# Antibody Fv design against UPF0125 protein F4219_06165

The binder, an antibody Fv, covers a glutamate-rich helix of UPF0125 protein F4219_06165 and the loops around it, where charged side chains surround a few hydrophobic ones. All structures and binding outcomes here come from computation, and none has been measured.

Target sequence: MRVNVVYAVVGQAWEVDLECPTGTRVIEAVELALEENEFKEVELKGEETFAVWNEVVRRSHVLQDGDRLEILRDLVVSPMERRRMYAKLNKPDPD

Starting design: VH: QVQLVETGGGLVQPGGSLRLSCEASEISLRKFDMTWVRQAPGKGLEWVSLITTSGDTYLSDSLKGRFTVSRDNSKNTMNLEMNSLRAGDTAVYYCARELNFQNGPITVWGQGTTVTVSS VL: AIQLTQSPSSLSASVGDRVTITCQATHDIDDELNWYQQKPGKAPKLLIYDAKNLKTGVPSRFSGSGFGTTFTFTISSLQPEDIATYFCHQVENNLSIFGPGTKVEIK

Binder residues carry H: for the heavy chain or L: for the light chain, and unprefixed residues belong to the target. Numbering runs sequentially along each chain and follows no antibody scheme. Each variant is built on, and compared with, the baseline, meaning the best design so far.

At the start, CDR-H3 reaches into a hydrophobic patch around Ile27, Leu44 and Phe50. CDR-H1 lies against Leu34 and Glu35, while CDR-L2 and the adjoining L:Tyr49 meet Arg25, Glu28 and Arg59.

## H: serine 28 to lysine

The complex with H:Lys28 is likely about as tight as the baseline's. Neither serine nor lysine makes a lasting target contact from this CDR-H1 position, although H:Asn100 stops packing against Leu44. The serine stays.

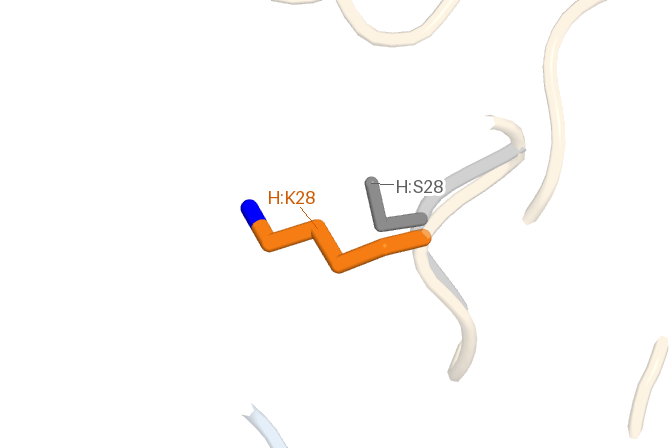
H: serine 28 to lysine, with the old side chain in gray and the new in orange; target residues, blue in the close-ups, are too distant to appear. Dashes in these pictures mark polar contacts in a single prediction; the description keeps to bonds found in a majority of the models.

## H: asparagine 100 to aspartate and L: asparagine 53 to aspartate

Predicted binding by the double aspartate variant trails the baseline's. In the baseline, H:Asn100 in CDR-H3 hydrogen-bonds to the backbone of Leu44 and Gly46, and L:Asn53 in CDR-L2 rests against Arg25. The variant cannot be placed reliably on the target. Added negative charge may suit this acidic surface poorly, but the two effects cannot be separated. Both asparagines remain.

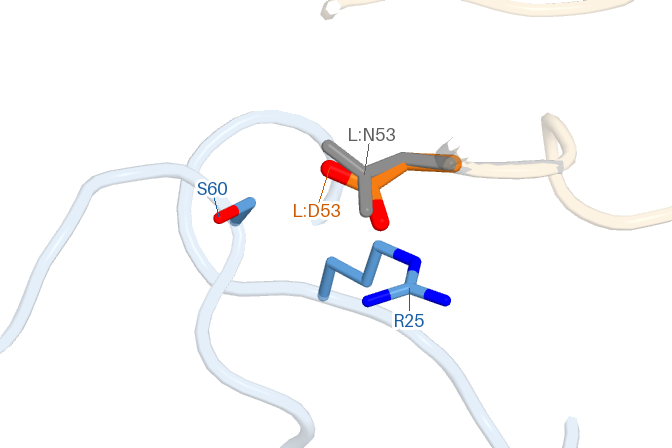
L: asparagine 53 to aspartate near Arg25 and Ser60, with the variant laid onto the earlier pose.

## L: threonine 56 to phenylalanine

Modelling L:Phe56 suggests essentially unchanged binding. The CDR-L2 threonine touches Pro21 and hydrogen-bonds to Glu28 through both side chain and backbone. Phenylalanine gives up those bonds and lies against Pro21, Thr24 and Glu28, so packing may compensate. Elsewhere, H:Asn100 loses its hydrogen bonds and H:Phe101 gains one to Arg59. The change is not kept.

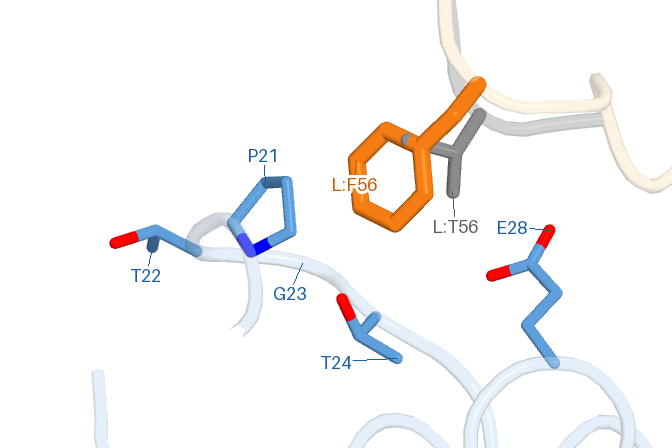
L: threonine 56 to phenylalanine beside Pro21, Thr24 and Glu28, with the old binder laid onto the new pose.

## H: phenylalanine 32 to isoleucine and H: asparagine 103 to tryptophan

With H:Ile32 and H:Trp103, the complex is likely looser than the baseline's. The CDR-H1 phenylalanine packs against Leu34, and the backbone of the CDR-H3 asparagine bonds to Arg59. No dependable pose emerges for the variant, so it is unclear whether the lost ring or the bulky tryptophan matters more. Both changes are dropped.

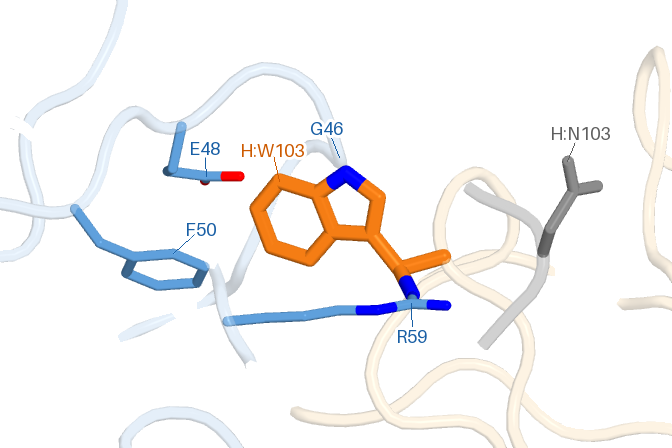
H: asparagine 103 to tryptophan near Glu48, Phe50 and Arg59.

## H: glycine 104 to alanine and L: asparagine 94 to leucine

The variant with H:Ala104 and L:Leu94 is predicted to surpass the baseline in binding. H:104 in CDR-H3 only grazes Arg59 before and after, and L:94 in CDR-L3 stays off the target. H:Phe101 trades Val30 for Glu48, while H:Thr53 and H:Asn100 each lose a contact with Leu44. These shifts do not explain the gain, though alanine might stiffen the loop. The pair enters the baseline.

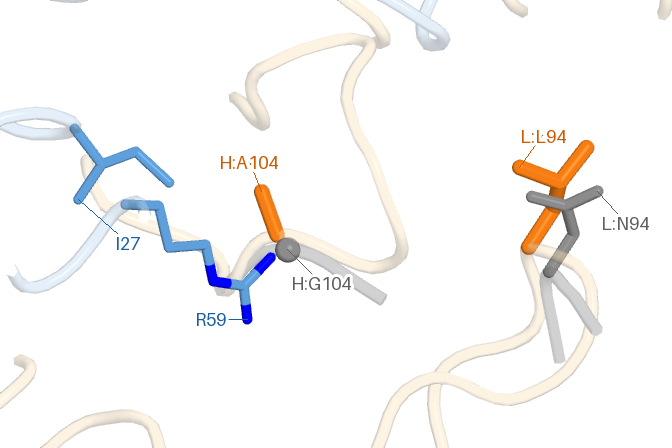
H: glycine 104 to alanine and L: asparagine 94 to leucine, with Ile27 and Arg59.

## L: aspartate 31 to alanine and L: lysine 55 to asparagine

Modelling L:Ala31 with L:Asn55 suggests much poorer binding. The CDR-L1 aspartate has no persistent target contact, and the CDR-L2 lysine just reaches Glu28. The variant's pose is uncertain. Losing a positive charge near Glu28 may contribute, although this pair cannot establish that. Neither change is kept.

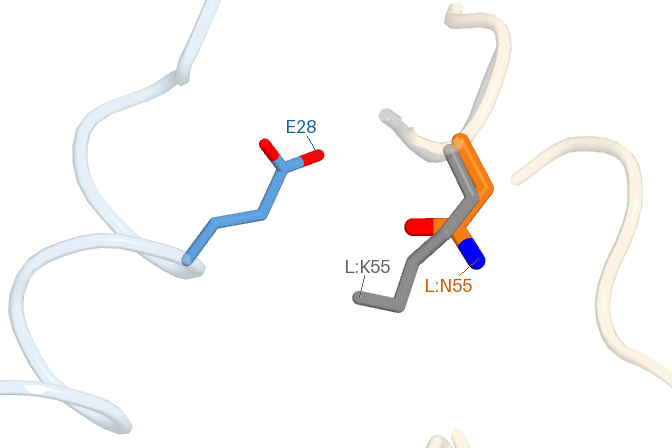
L: lysine 55 to asparagine beside Glu28.

## H: lysine 31 to phenylalanine

The complex bearing H:Phe31 is likely far looser than the baseline's. In the starting interface, this CDR-H1 lysine packs against Leu34 and hydrogen-bonds to the backbone of Leu34 and Phe39. The variant yields no trustworthy pose. A phenyl ring cannot donate hydrogen bonds to the carbonyls at the end of the helix, which plausibly accounts for the loss. Lysine stays.

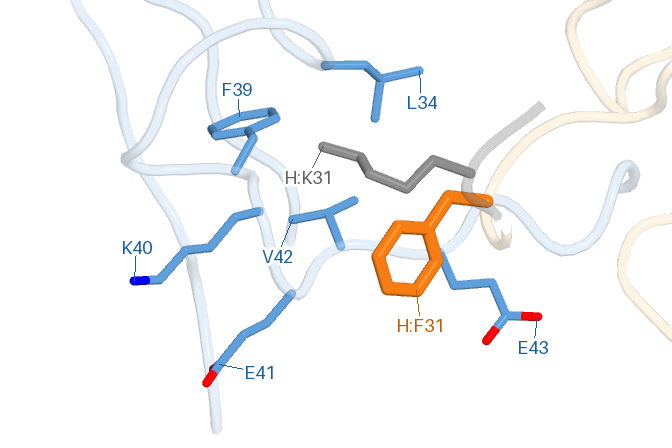
H: lysine 31 to phenylalanine near Leu34, Phe39, Lys40 and Glu43.

## L: lysine 55 to alanine

Computed binding by the L:Ala55 variant falls behind the baseline's. Both side chains only brush Glu28, but L:Thr56 loses its backbone bond to that glutamate. New contacts from H:Lys31 to Lys40 and from L:Asn53 to Arg25 apparently do not compensate. Both replacements tried here remove a positive charge, consistent with lysine helping through attraction to Glu28. It is retained.

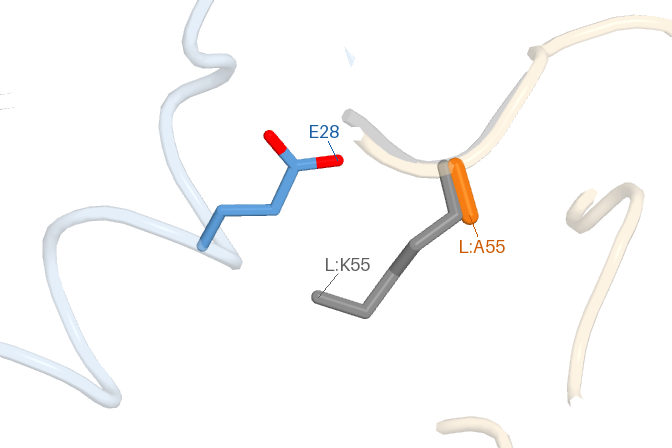
L: lysine 55 to alanine beside Glu28.

## H: phenylalanine 32 to tyrosine and H: phenylalanine 101 to alanine

Modelling H:Tyr32 with H:Ala101 points to weaker binding. Tyrosine keeps the Leu34 contact and adds packing and a hydrogen bond with Glu35, while H:Arg97 loses its salt bridge to that glutamate. At H:101, the ring lies against Gly46, Glu48, Phe50 and Arg59, whereas alanine scarcely reaches Gly46 and Phe50. Vacating this patch is a plausible cost, but the rearrangement around Glu35 may also matter. The baseline stands.

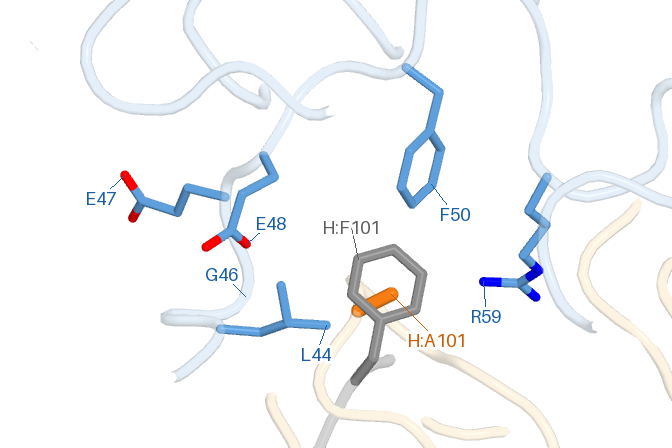
H: phenylalanine 101 to alanine near Leu44, Gly46, Glu48, Phe50 and Arg59.

## H: phenylalanine 101 to leucine and H: glutamine 102 to proline

With H:Leu101 and H:Pro102 in CDR-H3, the complex is likely tighter than the baseline's. Leucine settles against Ile27, Leu44 and Phe50, a more hydrophobic set of partners than the ring has. Proline keeps the backbone bond to Arg59 and adds packing against Gly46, and the H:Asn103 backbone also bonds to Arg59. A closer hydrophobic fit, a more rigid loop or both could be responsible. Both changes carry forward.

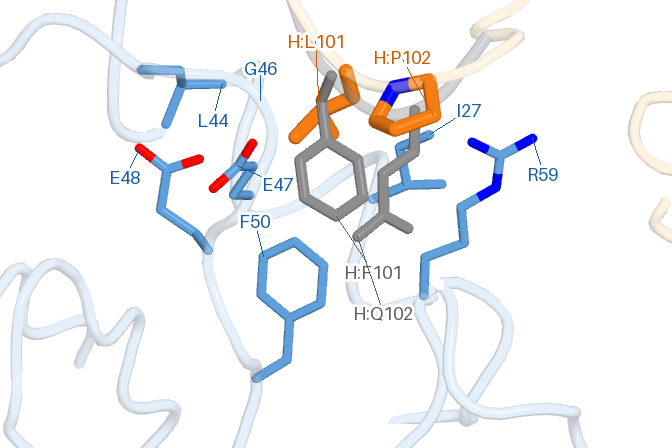
H: phenylalanine 101 to leucine and H: glutamine 102 to proline, with Ile27, Leu44, Gly46, Phe50 and Arg59.

## L: aspartate 50 to tryptophan and L: threonine 56 to arginine

Predicted binding by the variant with L:Trp50 and L:Arg56 falls far short of the baseline's. Tryptophan replaces a CDR-L2 salt bridge to Arg59 with packing against Ile27, Arg59 and Ser60. Arginine abandons threonine's bonds to Glu28, touching Pro21 and Gly23 and bonding to the Thr22 backbone. H:Asn103 also lets go of Arg59. Because L:Phe56 sheds the Glu28 bonds without an evident penalty, the salt bridge is a reasonable suspect, though it is not tested alone. Both changes are discarded.

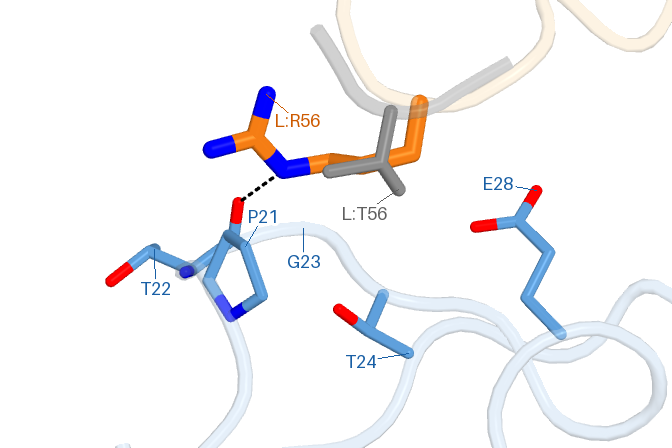
L: threonine 56 to arginine near Pro21, Thr22, Gly23 and Glu28.

## H: isoleucine 27 to histidine

Modelling H:His27 suggests binding much like the baseline's. Either side chain packs against Glu35 from CDR-H1, and histidine adds no hydrogen bond. H:Leu99 gains contact with Leu44, with no apparent benefit. Isoleucine stays.

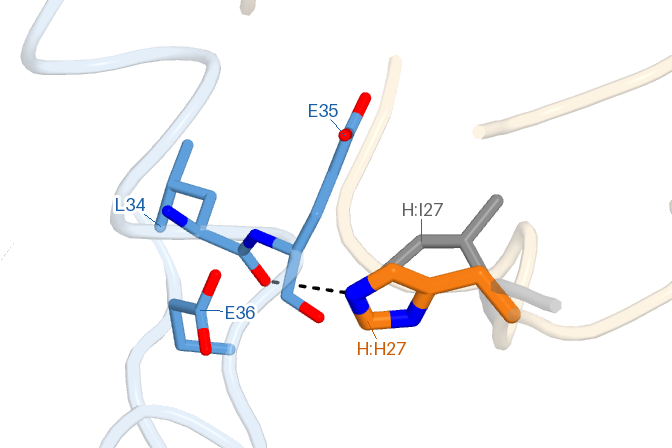
H: isoleucine 27 to histidine near Leu34, Glu35 and Glu36.

## L: leucine 54 to tyrosine

The complex with L:Tyr54 is likely looser than the baseline's. Both residues make only glancing contact with Arg25 and Glu28, so the contacts offer no explanation. The larger ring may disturb CDR-L2 itself. Leucine stays.

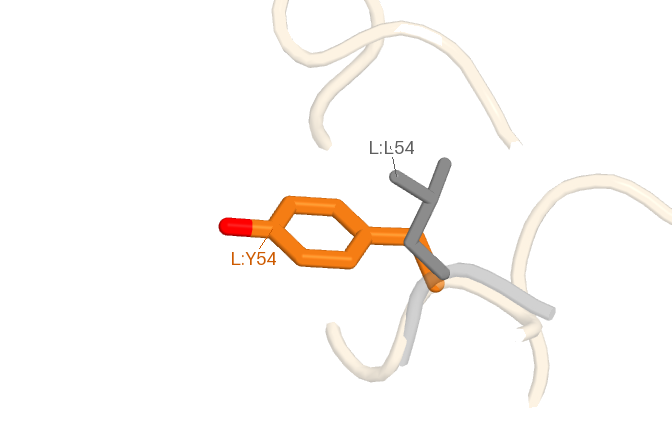
L: leucine 54 to tyrosine, with no target residue near enough to draw.

## H: serine 28 to lysine and H: glutamate 98 to serine

The variant with H:Lys28 and H:Ser98 is predicted to bind far more strongly than the baseline. The lysine now skims Lys40 and Glu41, while H:98 in CDR-H3 has no stable target contact in either form. L:Thr56 gains packing against Thr24 and Glu28, but H:Arg30 loses a bond to the Lys40 backbone and H:Pro102 leaves Gly46.

Both changes make the binder more positive, which may suit the acidic surface. H:Lys28 alone makes little difference on the starting design, hinting at a role for removing the glutamate, but that change is never isolated. The pair joins the baseline.

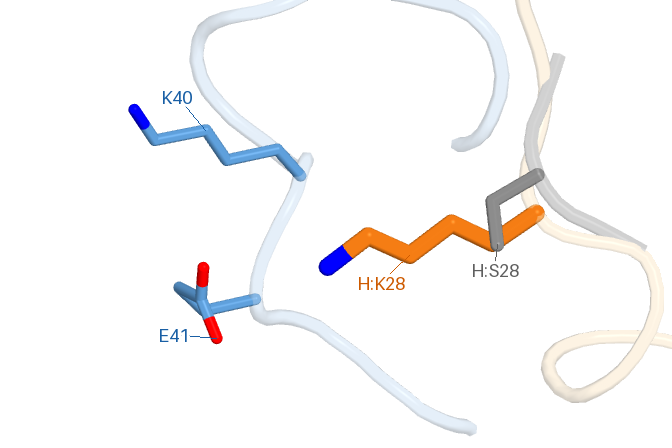
H: serine 28 to lysine near Lys40 and Glu41.

## H: aspartate 33 to isoleucine

Modelling H:Ile33 suggests better binding. Neither side chain at this CDR-H1 position holds a contact with the target, but H:Asn100 regains its backbone-to-backbone bond with Gly46. The effect is probably indirect, through reduced negative charge or better support for CDR-H3. The change is kept.

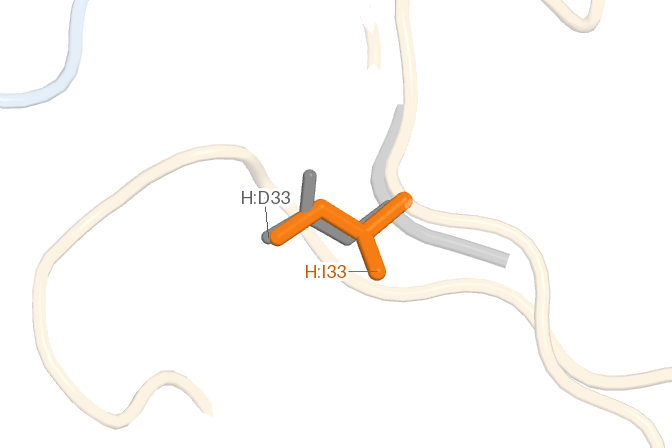
H: aspartate 33 to isoleucine, with no target residue within drawing range.

## The best design

The best design carries H:Lys28, H:Ile33, H:Ser98, H:Leu101, H:Pro102, H:Ala104 and L:Leu94. Its interface is modelled with confidence, and its predicted binding is far better than the starting design's.

Final design: VH: QVQLVETGGGLVQPGGSLRLSCEASEIKLRKFIMTWVRQAPGKGLEWVSLITTSGDTYLSDSLKGRFTVSRDNSKNTMNLEMNSLRAGDTAVYYCARSLNLPNAPITVWGQGTTVTVSS VL: AIQLTQSPSSLSASVGDRVTITCQATHDIDDELNWYQQKPGKAPKLLIYDAKNLKTGVPSRFSGSGFGTTFTFTISSLQPEDIATYFCHQVENLLSIFGPGTKVEIK

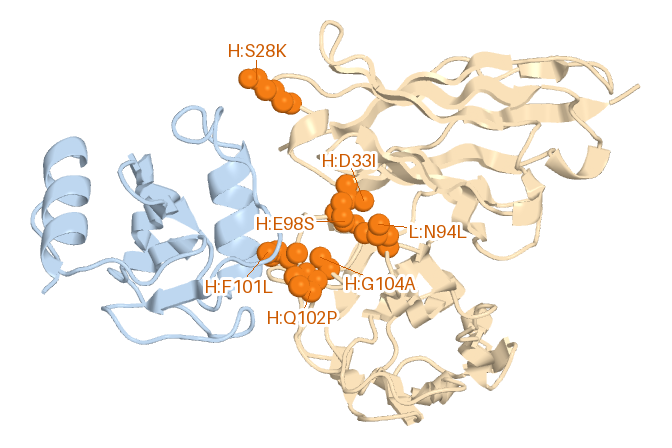
The final complex, with the target in pale blue, the binder in pale orange and side chains that differ from the start as orange spheres.

## What the target wants from a binder

The predictions favor a hydrophobic CDR-H3 center, with H:Leu99 and H:Leu101 together covering Ile27, Leu44 and Phe50. On either side of H:Leu101, H:Asn100 bonds to the Leu44 and Gly46 backbone, and the H:Pro102 backbone bonds to Arg59.

Around that center, the models favor complementary charges: H:Arg97 with Glu31 and Glu35, H:Arg30 with Glu43, L:Asp50 with Arg59, and L:Lys55 with Glu28, a salt bridge in the final model. H:Lys31 supplies a donor for the Leu34 and Phe39 backbone, and H:Phe32 covers Leu34. H:Thr107 hydrogen-bonds to Glu31, and L:Tyr49 and L:Thr56 to Glu28. Histidine at H:27 and phenylalanine at L:56 appear tolerated without benefit.

The predictions also favor neutral residues over the heavy-chain acids at H:33 and, less certainly, H:98, although neither position contacts the target steadily. They argue against phenylalanine at H:31, alanine at L:55 and tyrosine at L:54. On evidence from paired changes only, they also discourage shrinking H:101 to alanine, adding aspartates at H:100 and L:53, and placing tryptophan at H:103 or L:50.